The surface this nanobody covers on its target, a cupin type-2 domain-containing protein from Rhodococcus, is a stretch of strand and loop near the N-terminus, together with neighboring residues from much later in the chain. It mixes hydrophobic side chains with acidic ones and an arginine. Nothing here has been assayed: the structures and all effects on binding are a model's predictions.

The target sequence is: MHGLDFETGRVEFDPLVDTGEFAPHHKGWIEHVTIECGELEIALEGHSYYLGEGDALYFESDVTHAFRNPGRVMTVAYIVMSGGRQLL

The starting nanobody, numbered sequentially rather than by an antibody scheme, is: EVQLVESGGGLVQPGGSLRLSCAASGGTFPITSWGWFRQAPGKEREFVAAIRLSDGDTAYADSVKGRFTISADNSKNTAYLQMNSLKPEDTAVYYCAKPSNPYGDDWGQGTLVTVSS

Predicted structure:
């Protein structure tokens, strides 16, 4: 039986950075993104979500995704990833 | 495994010009944006310039606007920083960076620029 797993990180996104698309995480992974300062675009297969200071988004990260800073200042975000539930 | 190598630094007099290059090698990950940063002795690393390759948009620190120009040559996986009208305050180690994953960047080893008479 697998319990809940999670990882937490502080991430800096430089002005105009575009990470490009990343391969999907395994099925069952969820990402929670919270913006401390700056702006962040989160692109999820065919749709973009635009976050500003204090905004949050969670999503299932088993799809192709990308992060972009559309602004001229550094964006600081906190990202919590959780997954590993295989027998639910 | 991506390596970034900066070059083009050196000693130059105030009012002079230098062109920095940053070449990427060793990876298959498409380069989607570039950044230039600098760090003077005793100071924190600071943002200088960025370019987004999808549309060519650029951003600059206020201290360098009108004097520095970032550009890129995608066929060579290379970014450039043209630095004009250099001032003693521009003295620093200059670093290039590019995204390597959603949580971090690849960085070069830096190239020293010294502006002194």
């Amino acid at each position: 039986m697998h319990g809940l797993d999670f990882e937490t990180g502080r991430v800096e996104f430089d002005p105009l950075v575009d990470t490009g698309e990343f391969a999907p995480h395994h099925k069952g992974w969820i990402e929670h993104v919270t913006i401390e300062c700056g702006e962040l675009e989160i692109a999820l297969e065919g749709h973009s979500y635009y976050l500003g200071e204090g905004d949050a988004l969670y999503f299932e990260s088993d799809v192709t995704h990308a992060f972009r800073n559309p602004g001229r200042v550094m964006t600081v975000a906190y990202i919590v990833m959780s997954g590993g539930r295989q027998l639910l | 495994e991506v390596q970034l190598v900066e070059s083009g630094g050196g000693l130059v007099q105030p009012g002079g010009s230098l062109r920095l290059s940053c070449a990427a090698s060793g990876g298959t990950f498409p380069i989607t944006s570039w950044g230039w940063f600098r760090q003077a002795p005793g100071k924190e690393r600071e943002f200088v310039a960025a370019i987004r390759l999808s549309d060519g948009d650029t951003a600059y620190a206020d201290s360098v606007k009108g004097r520095f120009t970032i550009s890129a040559d995608n066929s060579k996986n290379t970014a450039y920083l043209q630095m004009n009208s250099l001032k003693p305050e521009d003295t620093a180690v200059y670093y290039c960076a590019k995204p390597s994953n959603p949580y971090g960047d690849d960085w070069g080893q830096g190239t020293l620029v010294t502006v002194s008479s």

Each step alters the running best, initially this starting design. The first is N101→K in CDR3, where the asparagine rests against the target's F22. What the change does, basically, is leave predicted binding as it was, so it is not kept. The lysine reaches target V11, E12 and F13, hydrogen-bonds to the E12 backbone and forms a salt bridge with D14. Meanwhile binder Y103 loses target V11 and I79, which may cancel the gain.

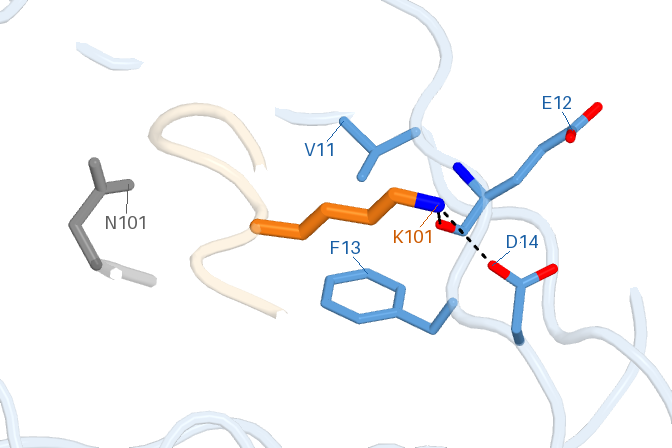
N101→K near target V11, E12, F13 and D14, with the old binder laid onto the new pose, the old side chain gray, the new one orange and target residues blue. In every panel, a dashed line is a polar contact in that particular model; the description keeps to bonds found in a majority of the models.

Next comes A59→L in CDR2, at an alanine lying against target L16 and R72. Relative to the running best, the change seems to disfavor complex formation in the model, and it is dropped. No reliable pose emerges, so I can only infer that leucine is too bulky here.

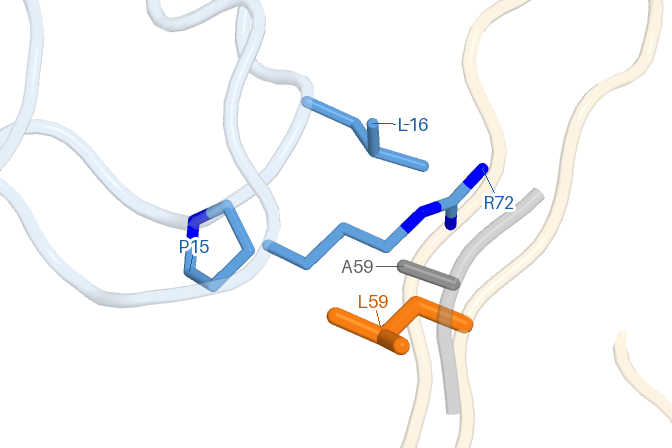
A59→L beside target P15, L16 and R72.

A50→L enlarges another CDR2 alanine, one that only grazes target P15 and L16. With this change, the binder is predicted to bind far less strongly, so A50 stays. The model cannot place the variant with confidence; perhaps the gap beside the alanine is the wrong shape for a larger group.

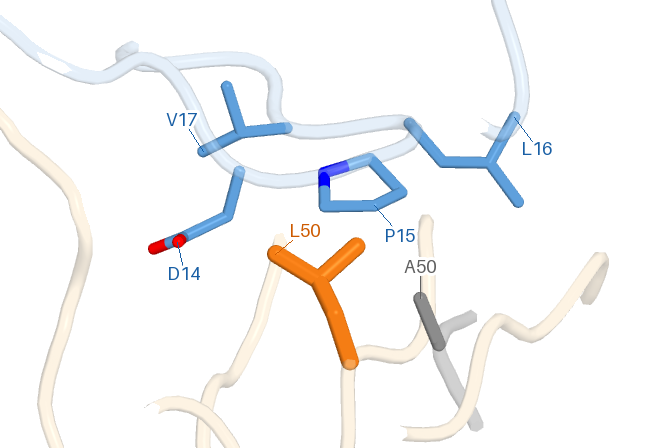
A50→L with target D14, P15, L16 and V17.

D57→W replaces a CDR2 aspartate that touches target L16 and forms a salt bridge with R72. All told, the variant is expected to bind much more weakly, and it is set aside. Its pose is uncertain. The charge pair is necessarily gone, but fitting in the big indole ring may be the greater difficulty.

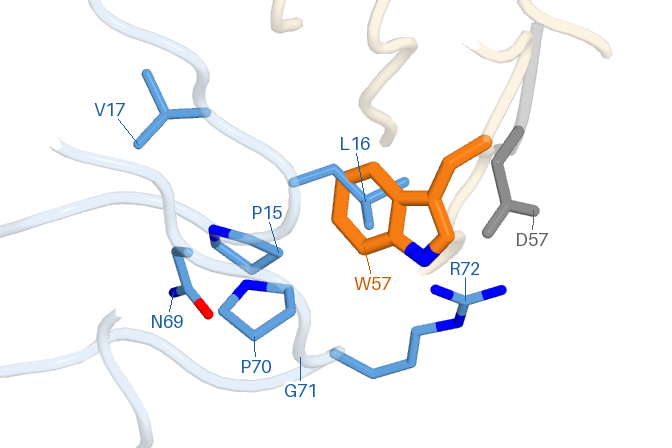
D57→W laid onto the earlier design's pose, near target L16, N69, P70 and R72.

In CDR1, S33→L replaces a serine that sits against target V17 and hydrogen-bonds to the backbone of D18. What this does is sharply reduce predicted binding, so the serine remains. There is no trustworthy pose to inspect, but a small residue so close to the target's main chain probably has little room to grow.

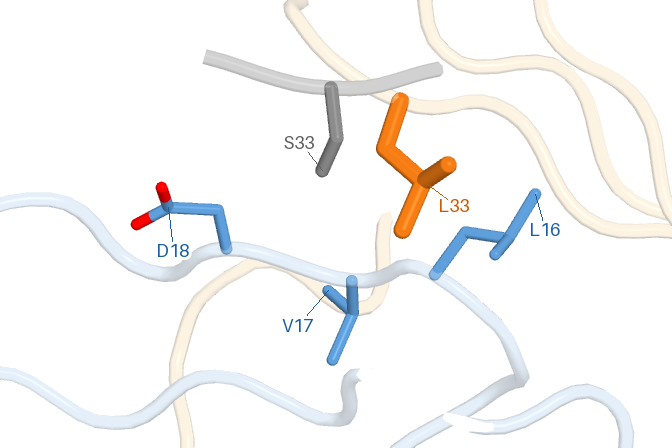
S33→L alongside target L16, V17 and D18.

N101→F puts an aromatic ring where the asparagine meets target F22. Relative to the running best, modelled complex formation seems unaffected, and the change is not retained. The phenylalanine touches the same F22. Binder Y103 trades target M81 for F13 and binder P102 loses target F67, apparently a reshuffle without net benefit.

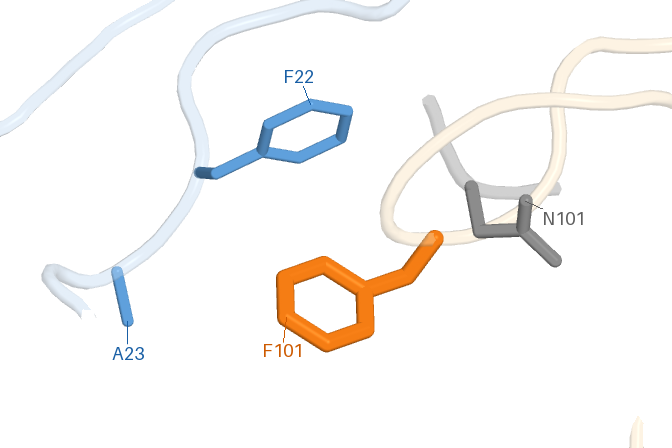
N101→F next to target F22 and A23.

The next step pairs P99→S with Y103→K in CDR3. The proline contacts target V17 and T19, while the tyrosine covers target V11, I79 and M81. Changed this way, the binder is expected to bind far less strongly, and neither change is kept. The model finds no convincing arrangement. Losing the proline's rigidity or putting a charge on a hydrophobic patch could each be responsible; this step cannot separate them.

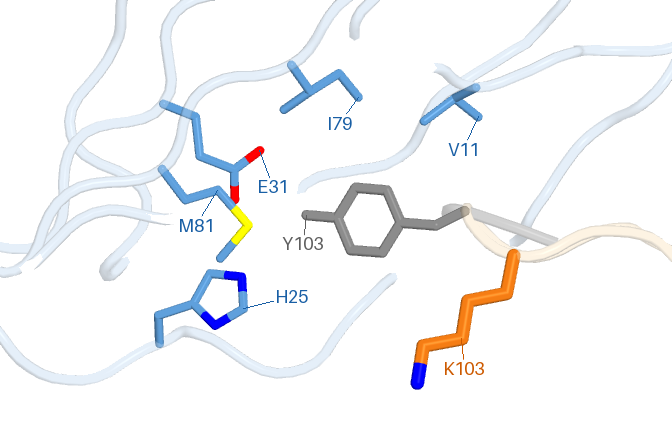
Y103→K among target V11, H25, E31, I79 and M81.

D105→N alters a CDR3 aspartate lying close to another, the target's D14. All told, the variant is predicted to bind more strongly, and it becomes the running best. The asparagine hydrogen-bonds to D14, so the likely explanation is that repulsion gives way to attraction with hardly any change in size. Binder P102 and Y103 shift contacts as they do with N101→F, where no benefit follows.

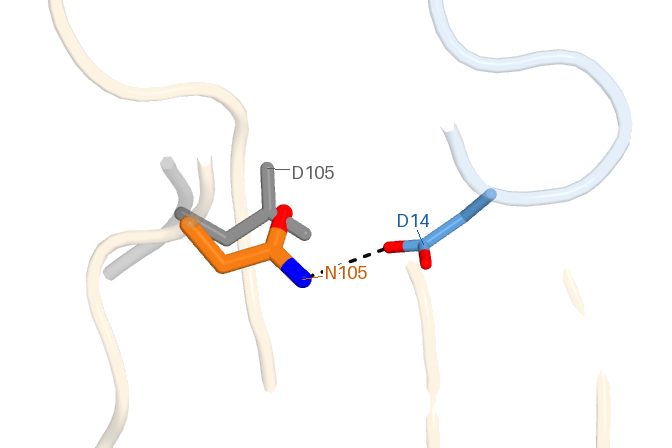
D105→N opposite target D14.

N105→R then replaces that asparagine and its hydrogen bond to target D14. What it does, basically, is boost predicted binding again, and the arginine is carried forward. It lies against D14 and forms salt bridges with both that residue and target E12. A long, positive side chain seems well matched to this pair of carboxylates.

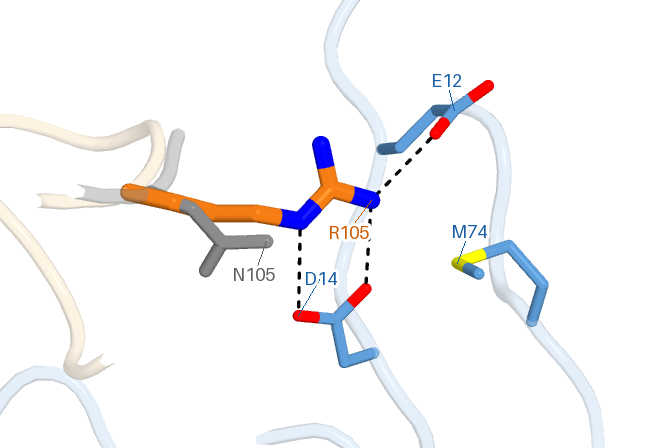
N105→R with target E12, D14 and M74.

Back in CDR2, T58→S trims a threonine whose backbone hydrogen-bonds to target R72. Relative to the running best, it seems to leave computed complex formation unaffected, so T58 stays. The bond persists, as is reasonable for one made by the main chain.

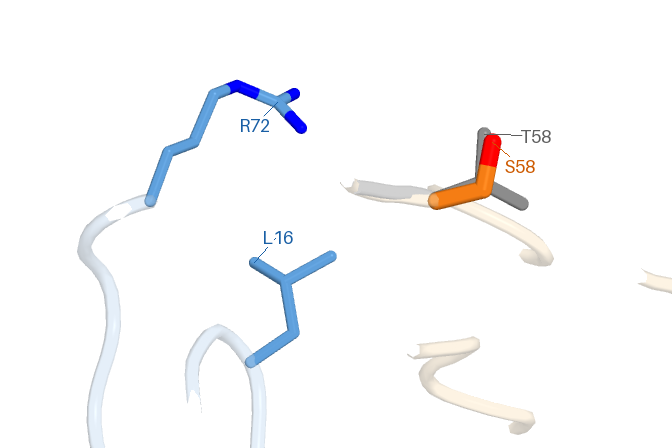
T58→S near target L16 and R72.

T58→Q and N101→Y come together, at the backbone link to target R72 and the contact with target F22, respectively. With both, the binder is predicted to bind about as strongly, and neither is adopted. Each new residue keeps its predecessor's contact, suggesting that the extra atoms find little to do.

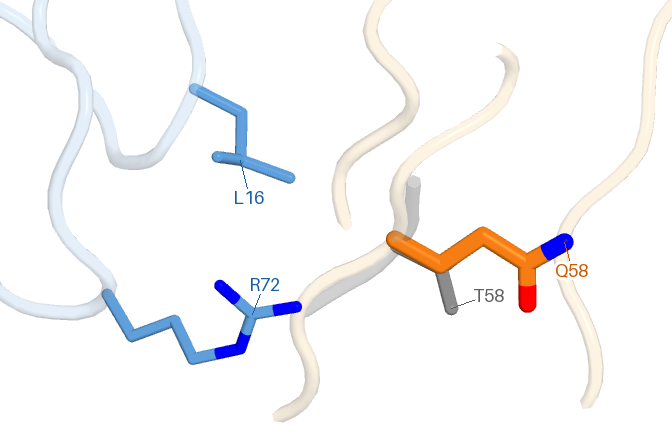
T58→Q near target L16 and R72.

Another pair is T32→L with N101→V. The CDR1 threonine touches target D18 and G20 and hydrogen-bonds to the D18 backbone; the asparagine still meets target F22. All told, this variant binds more strongly in the model, and both changes enter the running best. The leucine keeps only the packing against D18, the valine stays on F22, and binder A50 now settles against target P15. Better nonpolar packing may outweigh the lost hydrogen bond, but neither change can be credited alone.

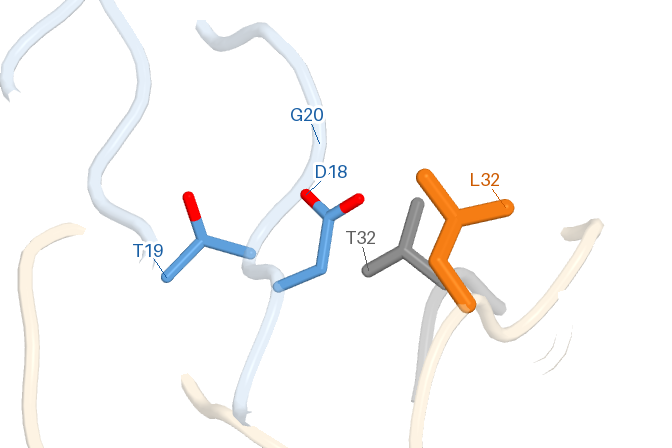
T32→L beside target D18, T19 and G20.

S33→N and D57→E lengthen two residues: the serine at target V17 and D18, and the aspartate at target L16 and R72. What the pair does is reduce predicted binding, and it is discarded. The asparagine hydrogen-bonds to the backbones of L16 and D18, and the glutamate keeps the R72 salt bridge but leaves L16. Binder L32, A50 and P99 also lose their respective contacts with target D18, P15 and T19. Either longer side chain might be nudging the surfaces apart.

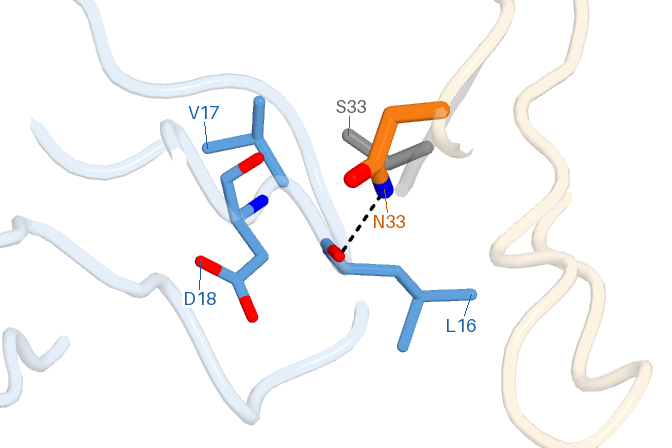
S33→N alongside target L16, V17 and D18.

P99→N changes just the proline that rests on target V17 and T19. Relative to the running best, it seems to strongly disfavor the modelled complex, so P99 remains. The asparagine keeps V17 and hydrogen-bonds to the backbone of target E12, but binder Y103 comes away from target V11, F13 and I79. My reading is that proline shapes CDR3 so that the tyrosine reaches that patch.

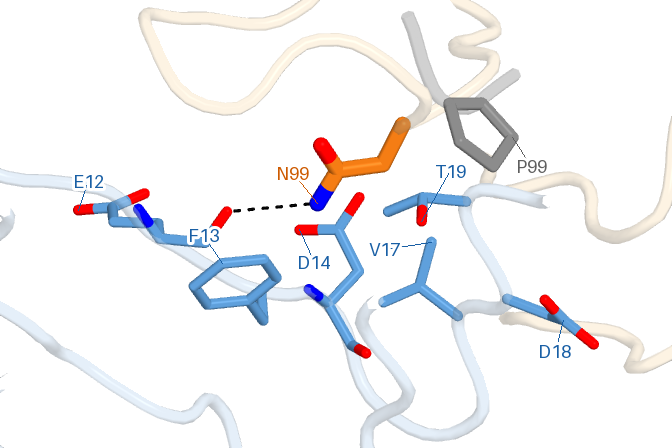
P99→N with target E12, F13, D14, V17, D18 and T19.

A50→F revisits the alanine now touching target P15. Given this change, the binder is expected to bind less strongly, and the alanine is retained. The ring contacts target D14 and P15, but the binder's framework residues F37 and F47 lose those same partners, and binder A59 loses target L16. As with leucine here, bulk seems to be the trouble.

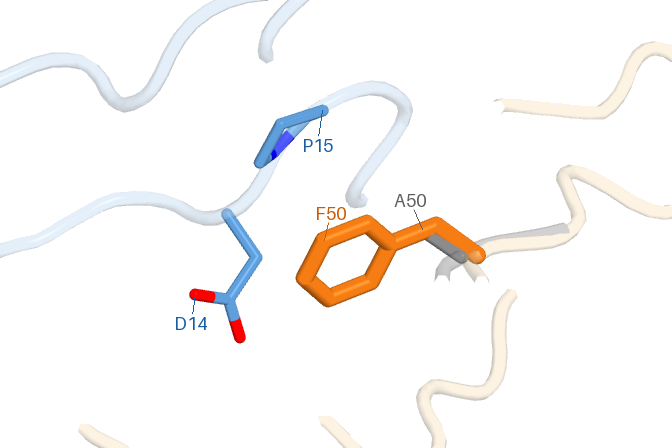
A50→F beside target D14 and P15.

D57→L removes the charge from the aspartate that touches target L16 and pairs with R72. All told, the variant is predicted to bind about the same, and it is not taken up. Leucine lies against both target residues, so the salt bridge appears replaceable by packing from a moderately sized side chain.

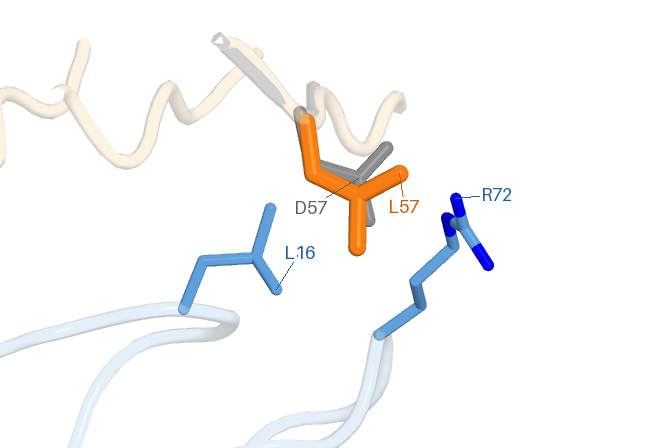
D57→L near target L16 and R72.

L32→R puts a positive charge where the leucine leans on target D18. What it does, basically, is leave predicted binding as it was, so L32 stays. The arginine touches D18 without forming a salt bridge, and binder A50 slips off target P15. Merely being near an opposite charge seems insufficient.

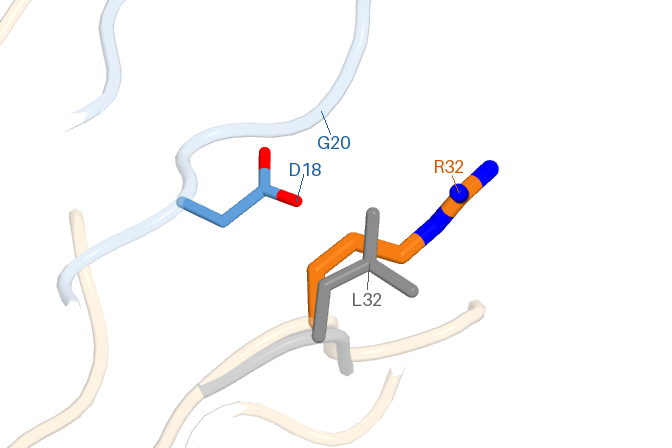
L32→R with target D18 and G20.

The best design overall carries T32→L, N101→V and D105→R. It has a confidently modelled interface and is predicted to bind far better than the start. Its sequence is: EVQLVESGGGLVQPGGSLRLSCAASGGTFPILSWGWFRQAPGKEREFVAAIRLSDGDTAYADSVKGRFTISADNSKNTAYLQMNSLKPEDTAVYYCAKPSVPYGRDWGQGTLVTVSS

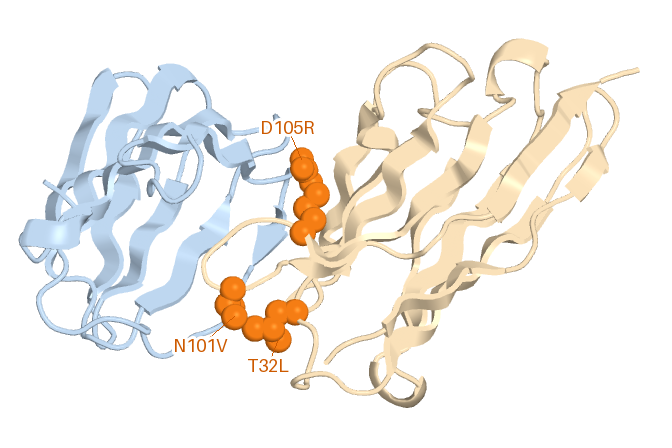
The whole final complex, with the target pale blue, the binder pale orange and the side chains that differ from the start as orange spheres.

For this target, the predictions most clearly favor a binder that complements the acidic E12 and D14: at binder position 105, arginine does better than asparagine, and asparagine better than aspartate. They also favor keeping P99, probably because it holds the aromatic Y103 over target V11, F13 and I79. Binder S33, A50 and A59 are best left small, which appears to allow a close approach to the target from D14 to D18, with the serine bonded to the backbone and framework F37 and F47 in contact.

Elsewhere the model is more permissive. Binder position 58 works through its backbone, 101 accepts varied side chains, and 57 takes aspartate or leucine. L32 and V101 are favored as a pair, though arginine serves about as well at 32. What the predictions argue against is a negative charge at 105, tryptophan at 57, added bulk at the small positions, and any new hydrogen bond bought at the cost of existing packing.